Reading a nanobody interface, substitution by substitution

How does a binder cover exposed hydrophobic side chains while satisfying the charges and backbone groups beside them? That is the problem posed by this site on ribonuclease P protein component 1 from Thermococcus sibiricus, where strands and loops display isoleucine, leucine, valine and tyrosine among acidic and basic residues.

Target sequence: MWRNSQKWKNRASRRPQRKGEALIDKLWIFRGLDRGRMTKKTLLMHELIGLKVKVVKSSHPGLIGIEGYVIDETKNTLTILGTKVWAIPKIVAEFEFEVGDKKIRIKGEELVGRPEMRLKKR

Starting nanobody sequence: EVQLVESGGGLVQPGRSLTLSCAASGFTISSYIMGWYRQAPGKQRELVAAIKSGATVYADSVKGRFTISRDNAKNSIYLQMNSLRPEDTALYYCAAFRVTSLGRENYWGQGTQVTVSS

Here is the predicted structure of the unmutated complex.
């Protein structure tokens, strides 16, 4: 029964204009992610590329305050592009994602894996 | 020697379009994150658009108006800027980034001025 929460539902995307965003738009529409219904669980189901992000906590103090856009993601790393590029191990940081007017904090350990694999952990 | 050379800036009226170009030499752009940045007077440099492989990213302020593209054969990137506004006035920079096991690579051009004014 726990896995039935992984079925797609209606959602709206806030970023319909970006190249290659058709899947993200459908996910936003199916998941009700527009404007005020974004949740941490729903964000874990999505590709993070293109999202605005900030490192808000880290075991490495020098990483705190890094912000920019996610430009790449691997199983264990998140690449953030600001005026510099940073490849950050997910497990060492807590991230704050900006989606519309909402900010969602997620511990990087919960982001380990790619979107399709993160859903299977549940 | 790595070089990034921007061109295509100028003075234009609001609502008009410009295309910026950035020619890279000394490296092959296909393995890099390529980006356009801008800096207005009194403001910090900010990302406008970036491209890596097939993924593109845009600042919220330019979505729907600006399009980044890449031509590997010319080793160049472009920024198509439509529906220009006075707040788009800035010095526009081309940049290249790569993270390797040896560290981070960051290369910047000298910039091309875009002025949007009546």

All structures here are computed, and every effect on binding reflects a calculated interface score rather than a measurement. Numbering runs sequentially along each chain and follows no antibody scheme. Target residues are always marked as such; all others belong to the nanobody.

Initially, Ile33 in CDR1, Val57 in CDR2 and framework Leu47 together cover target Tyr69, Ile71 and Leu81. Lys52 forms a salt bridge with target Asp72. CDR3 gathers around target Val85, while framework Tyr37 hydrogen-bonds to the backbone of target Gly82. This design is the first baseline, meaning the best so far, from which each mutant is made and against which it is judged.

Mutant 1. Q: What does threonine 56 to glutamine do in CDR2? A: It is predicted to be neutral, so the baseline stays. Thr56 has no stable partner, and in a shifted pose the longer amide only grazes target residues Arg14 to Gln17.

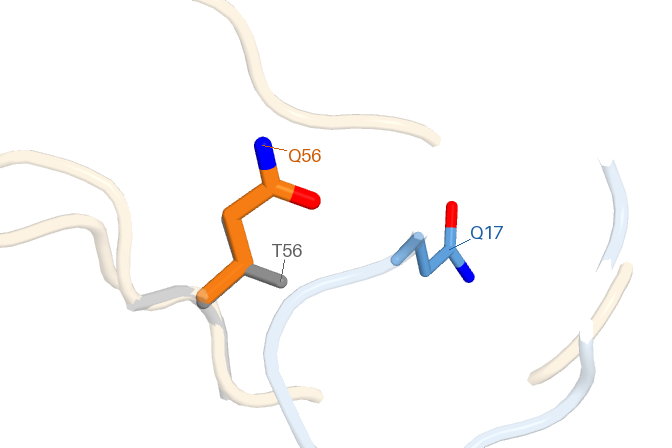
Threonine 56 to glutamine near target Gln17, with the old binder overlaid on the new pose, the old side chain gray, the new one orange and the target blue. Dashes in these pictures mark polar contacts in a single prediction; the text goes by what most predictions agree on, which may be fewer bonds.

Mutant 2. Q: And threonine 56 to aspartate? A: Predicted binding is again about the same. The pose shifts and the carboxylate pairs with target Lys9, but Arg104 loses its hydrogen bond to the backbone of target Val85. These changes may cancel.

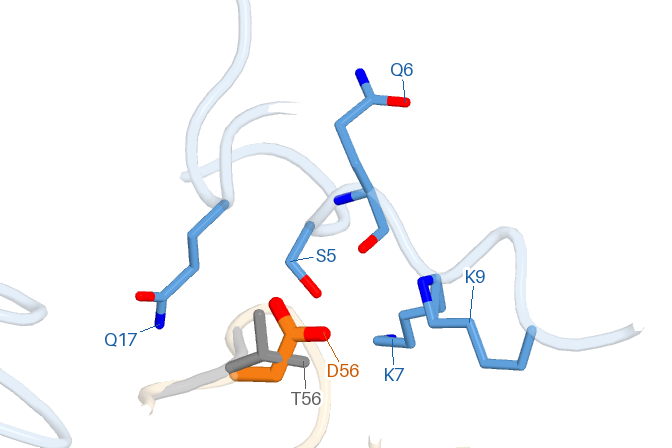
Threonine 56 to aspartate, overlaid on the new pose, with target Ser5, Lys7, Lys9 and Gln17.

Mutant 3. Q: How does asparagine 106 to lysine fare in CDR3? A: It is far less likely to bind, by the model. Asn106 lightly touches target Lys84 and Val85, whereas the mutant cannot be placed reliably. Repulsion between the lysines is one possible cause.

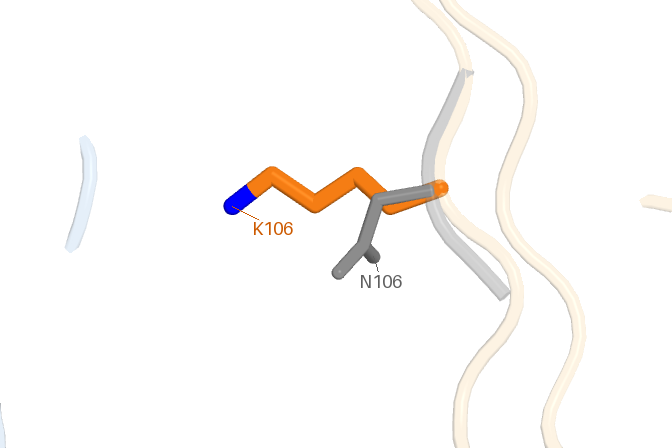
Asparagine 106 to lysine, overlaid on the new pose, with no target residue near enough to draw.

Mutant 4. Q: What follows from arginine 98 to tyrosine in CDR3? A: The score hardly moves. Arg98 only brushes target Val85 and the tyrosine finds no lasting contact, suggesting that this side chain contributes little.

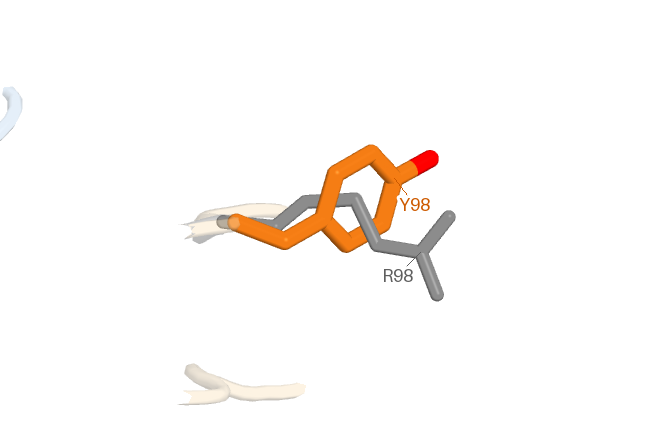
Arginine 98 to tyrosine, overlaid on the new pose, with no target residue in drawing range.

Mutant 5. Q: What about its neighbor, valine 99 to leucine? A: This mutant is predicted to bind more weakly. Val99 rests on target Val85, but Leu99 meets target Lys52 and Tyr69 in a different pose. The original arrangement may lack room for the longer side chain.

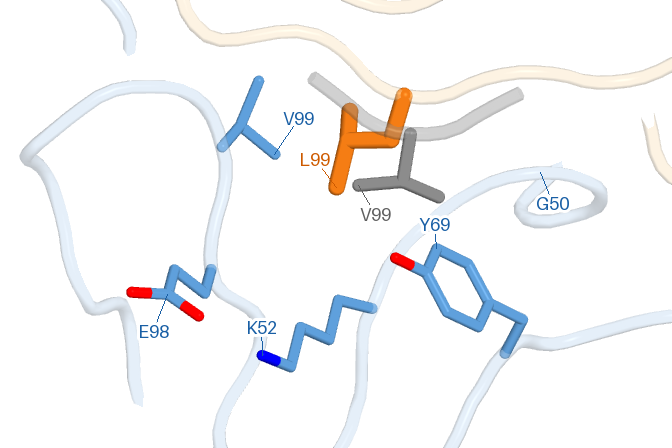
Valine 99 to leucine, overlaid on the new pose, with target Gly50, Lys52 and Tyr69.

Mutant 6. Q: What happens with isoleucine 33 to glutamine in CDR1 plus alanine 59 to tryptophan in CDR2? A: The pair brings a large predicted loss. Ile33 lies against target Ile71 and Leu81, and Ala59 skims target Tyr69; the mutant has no dependable pose. An amide on a hydrophobic patch or an oversized ring could each be responsible.

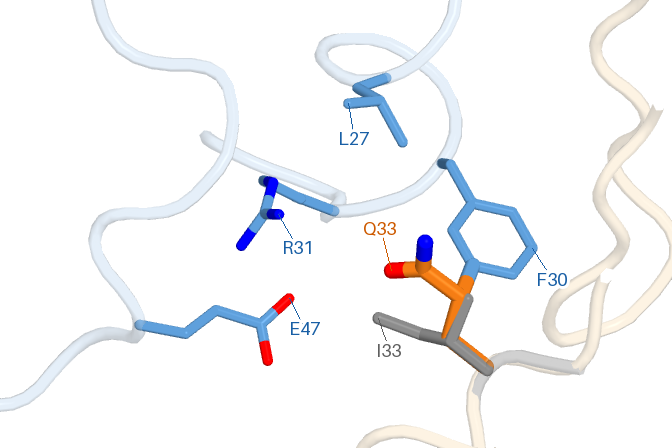
Isoleucine 33 to glutamine, overlaid on the new pose, with target Leu27, Phe30, Arg31 and Glu47.

Mutant 7. Q: What is the effect of phenylalanine 97 to tyrosine in CDR3? A: It is predicted to be strongly deleterious. Phe97 nestles against target Leu81, Thr83, Lys84 and Val85, and with tyrosine no convincing complex emerges. The added hydroxyl may find neither space nor a hydrogen-bond partner.

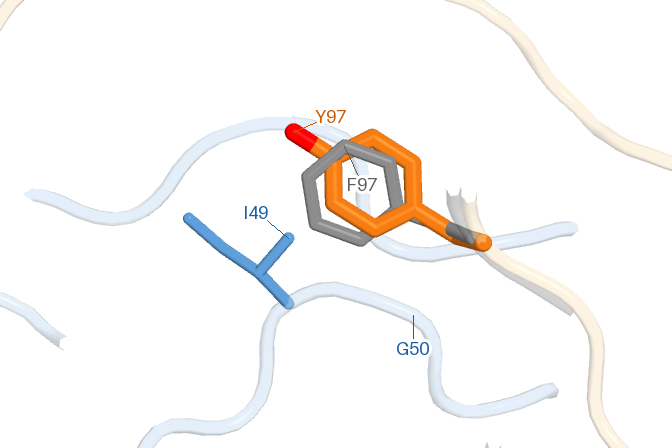
Phenylalanine 97 to tyrosine, overlaid on the new pose, with target Ile49 and Gly50.

Mutant 8. Q: How does arginine 104 to serine in CDR3 compare? A: It is slightly superior by the score and becomes the baseline. Arg104 touches target Val85 and Trp86 and hydrogen-bonds to that valine's backbone, while serine scarcely reaches the valine. Those lost contacts do not explain a gain, though an unfavorable approach of Asp60 to target Glu98 also disappears.

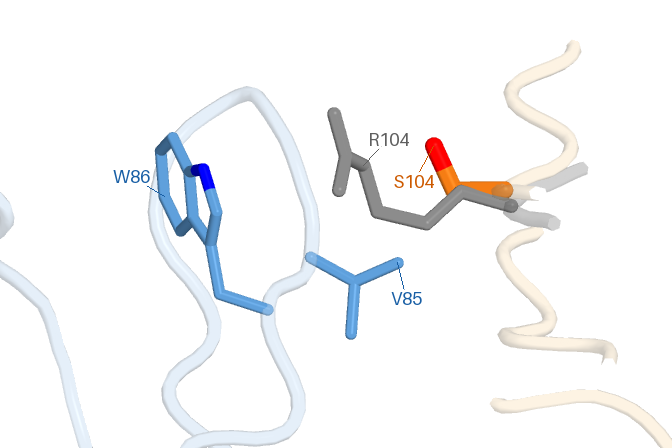
Arginine 104 to serine beside target Val85 and Trp86.

Mutant 9. Q: What comes of glycine 54 to arginine with alanine 55 to threonine, both in CDR2? A: The mutant is predicted to bind more tightly, and both substitutions join the baseline. Position 54 has no stable contact before or after, while position 55 stays against target Ile49. Threonine may fit there more fully, but this pair alone cannot assign the credit.

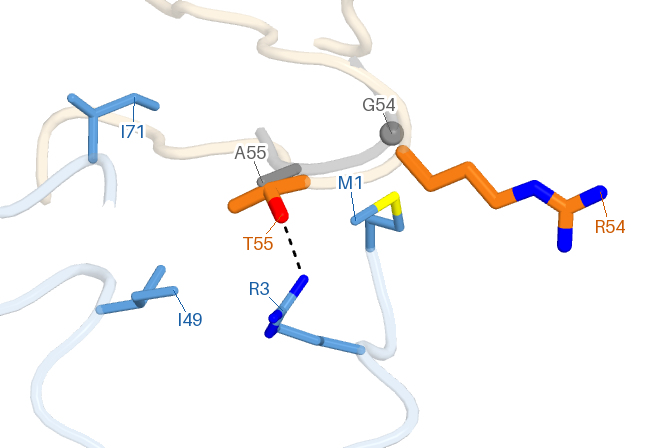
Glycine 54 to arginine and alanine 55 to threonine, with target Met1, Arg3, Ile49 and Ile71.

Mutant 10. Q: What does threonine 56 to leucine do? A: It is about as likely to bind as the baseline, by the model, and is not kept. Neither side chain engages the target steadily, so the added hydrophobic surface apparently has nothing to cover.

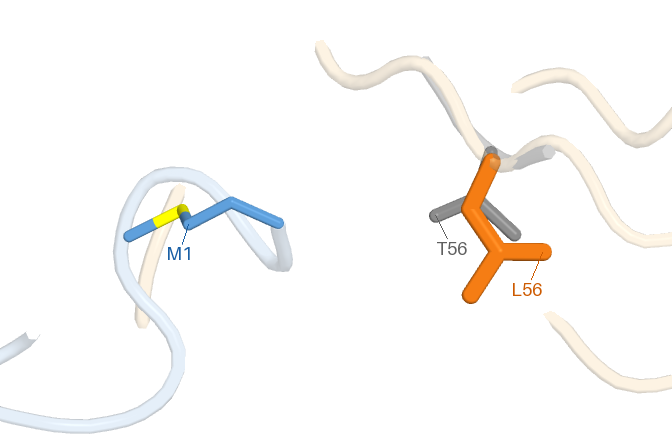
Threonine 56 to leucine near target Met1.

Mutant 11. Q: What about tyrosine 58 to methionine in CDR2 with arginine 98 to valine? A: Together they are predicted to be neutral. Either residue at 58 just skims target Tyr69, and Val98 only grazes target Asn10 and Val85. Both positions seem peripheral.

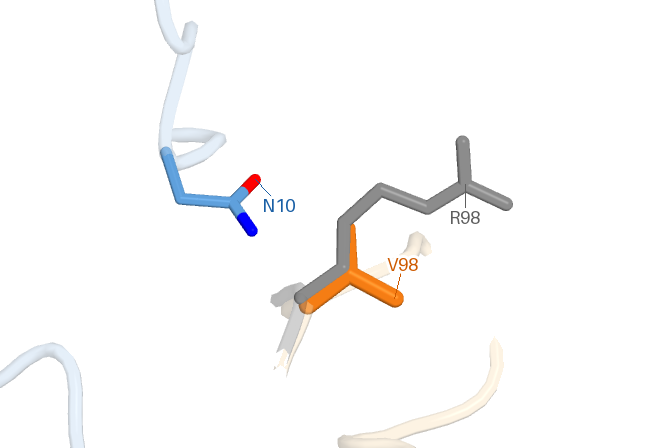
Arginine 98 to valine, overlaid on the new pose, with target Asn10.

Mutant 12. Q: What happens on reverting arginine 54 to glycine? A: The score is essentially level, and Arg54 stays. Neither residue holds a target contact. Because Thr55 remains in this mutant, it probably accounts for the predicted gain in mutant 9.

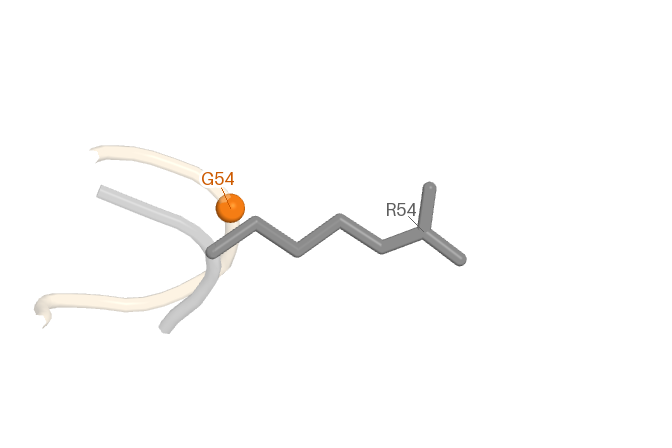
Arginine 54 to glycine, with no target residue close enough to show.

Mutant 13. Q: How do arginine 54 to methionine and threonine 56 to valine fare together? A: There is no clear predicted gain or loss. In a shifted pose, both previously unengaged positions find partners: Met54 meets target Gln17, and Val56 meets target Gly20 and Ala22 while its backbone hydrogen-bonds to target Asp25. Contacts outside the main site seem to add little.

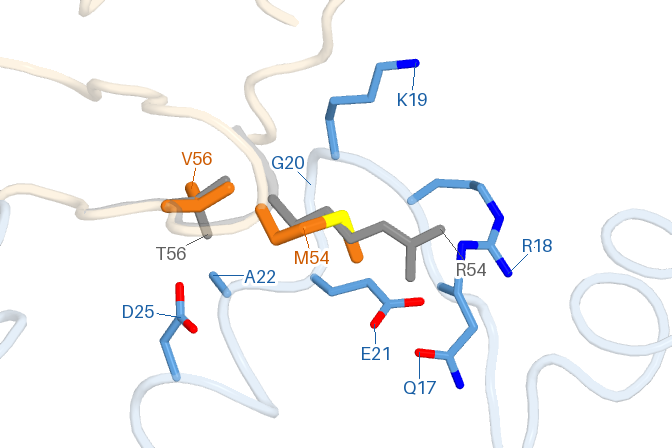
Arginine 54 to methionine and threonine 56 to valine, overlaid on the new pose, with target Gln17, Gly20, Ala22 and Asp25.

Mutant 14. Q: What results from lysine 52 to phenylalanine with threonine 56 to tryptophan, both in CDR2? A: The mutant is inferior by the score. Phe52 still touches target Ile71 and Asp72 but cannot form the salt bridge. The pose shifts, with Trp56 against target Gln6, Lys7, Asn10 and Arg11. The missing charge pair is a plausible cause, though tryptophan may share the blame.

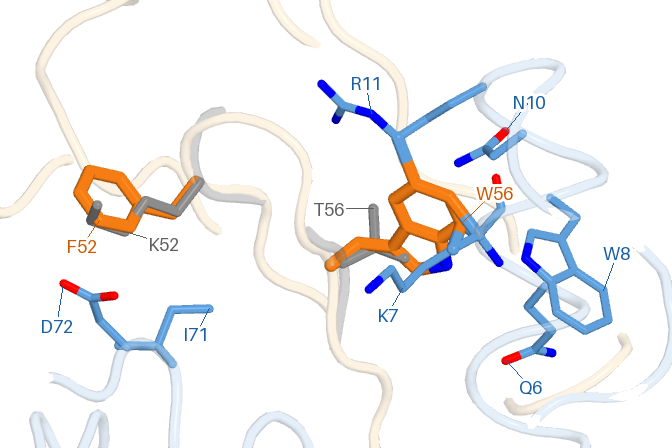
Lysine 52 to phenylalanine and threonine 56 to tryptophan, overlaid on the new pose, with target Gln6, Lys7, Asn10, Arg11, Ile71 and Asp72.

Mutant 15. Q: And lysine 52 to arginine with arginine 54 to glycine? A: Weaker binding is predicted. Arg52 retains the packing and the salt bridge to target Asp72, yet Thr55 leaves target Ile49 and Tyr37 leaves target Thr83. The reversion alone is neutral, which points to Arg52. Lysine's shape may matter as well as its charge.

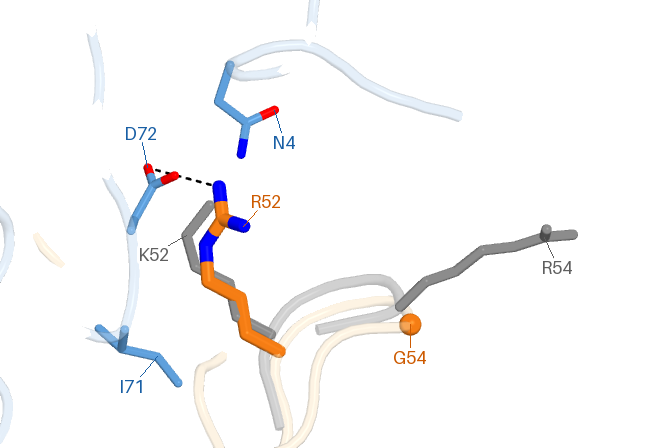
Lysine 52 to arginine and arginine 54 to glycine, with target Asn4, Ile71 and Asp72.

Mutant 16. Q: What does phenylalanine 97 to valine do? A: It gives a slight predicted loss. Valine keeps target Leu81 and Val85 but no longer reaches target Thr83 and Lys84. As the pose shifts, Lys52 loses its packing against target Asp72 and Thr55 parts from target Ile49, which may explain the small cost.

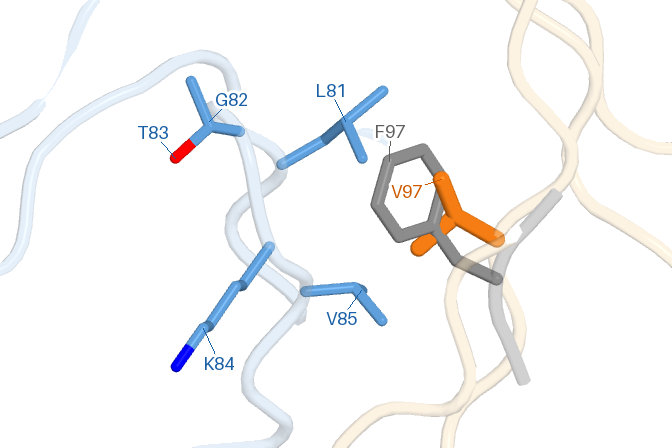
Phenylalanine 97 to valine beside target residues Leu81 to Val85.

Mutant 17. Q: How does asparagine 106 to glutamate compare? A: It is slightly less likely to bind, by the model. A light touch on target Lys84 becomes a salt bridge, but Tyr37 and Trp108 both lose target Thr83. Charged groups give up favorable contact with water when they pair, so the bridge may not repay the lost packing.

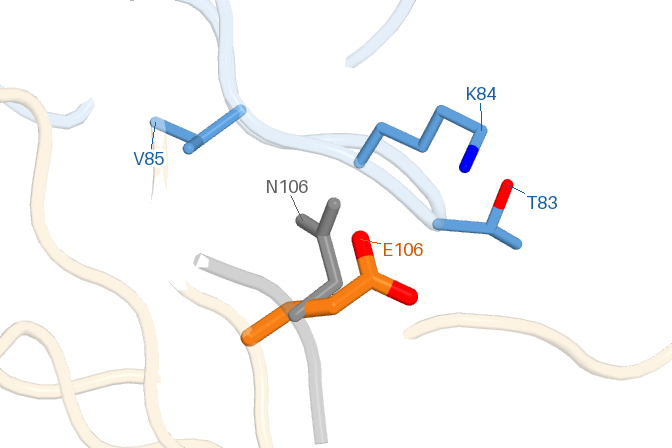
Asparagine 106 to glutamate with target Thr83, Lys84 and Val85.

Mutant 18. Q: What follows from threonine 55 to tryptophan? A: It is predicted to bind far more weakly. The indole keeps target Ile49 and adds target Leu23 and Glu47, but the pose shifts. Since alanine and threonine both fit here, the bulk may push CDR2 into a poorer arrangement.

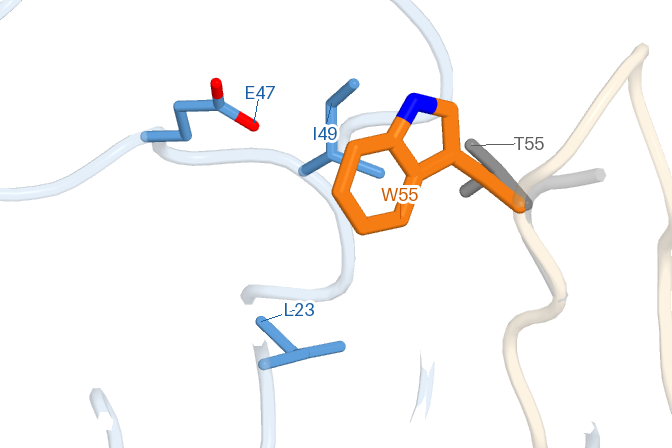
Threonine 55 to tryptophan, overlaid on the new pose, with target Leu23, Glu47 and Ile49.

Mutant 19. Q: What about phenylalanine 97 to histidine? A: It is predicted to be beneficial and becomes the baseline. Like valine, histidine keeps target Leu81 and Val85 and gives up target Thr83 and Lys84. In this shifted pose, however, Asn106 settles against target Lys84 and hydrogen-bonds to the backbone of target Val85. A compact ring may allow a fit for which phenylalanine is a little large, tyrosine much too large and valine the wrong shape.

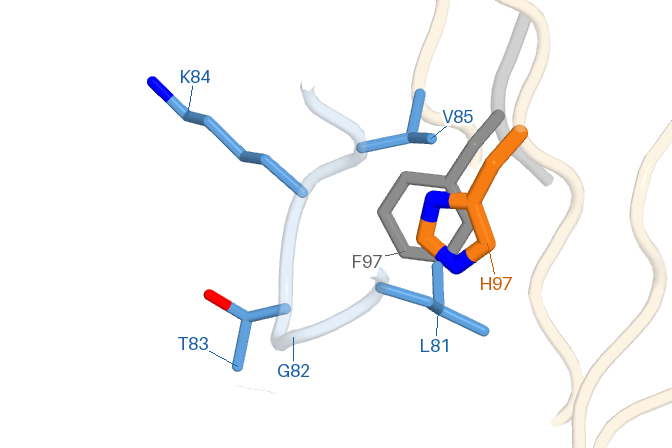
Phenylalanine 97 to histidine beside target residues Leu81 to Val85.

Mutant 19 is the best design overall, carrying glycine 54 to arginine, alanine 55 to threonine, phenylalanine 97 to histidine and arginine 104 to serine. It is far superior to the start by the score, and its interface is predicted with confidence.

Final sequence: EVQLVESGGGLVQPGRSLTLSCAASGFTISSYIMGWYRQAPGKQRELVAAIKSRTTVYADSVKGRFTISRDNAKNSIYLQMNSLRPEDTALYYCAAHRVTSLGSENYWGQGTQVTVSS

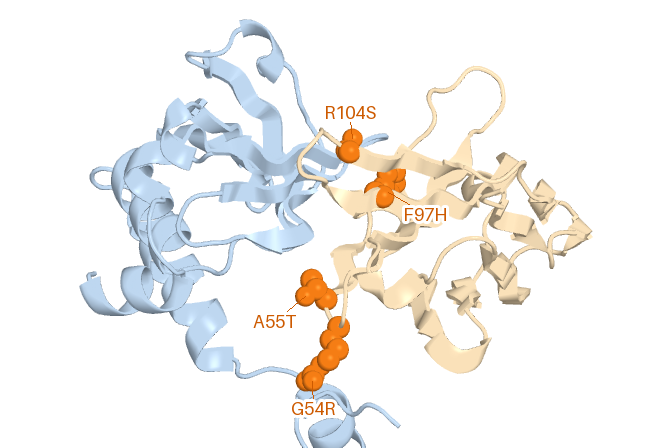
The whole final complex, with the target pale blue, the nanobody pale orange and side chains that differ from the start as orange spheres.

The predictions favor a binder that covers the target's hydrophobic strands with modestly sized side chains. Ile33, Leu47 and Val57 cover target Tyr69, Ile71 and Leu81, while Val99 meets target Val85 and Ala87. Tyr37 and Trp108 rest on target Thr83, and Tyr37 and the uncharged Asn106 hydrogen-bond to the target backbone. Among the residues tried, the model prefers a slender, positive lysine at 52 opposite target Asp72, a small threonine at 55 against target Ile49, a compact histidine ring at 97 and, slightly, a short serine at 104.

The predictions disfavor extra bulk at 55, 97 and 99, replacement of Lys52, and charge at 106, especially positive charge. Glutamine at 33 combined with tryptophan at 59 also fares badly. Positions 54, 56, 58 and 98 appear largely tolerant but offer little, and added contacts with the target's N-terminal stretch bring no predicted gain.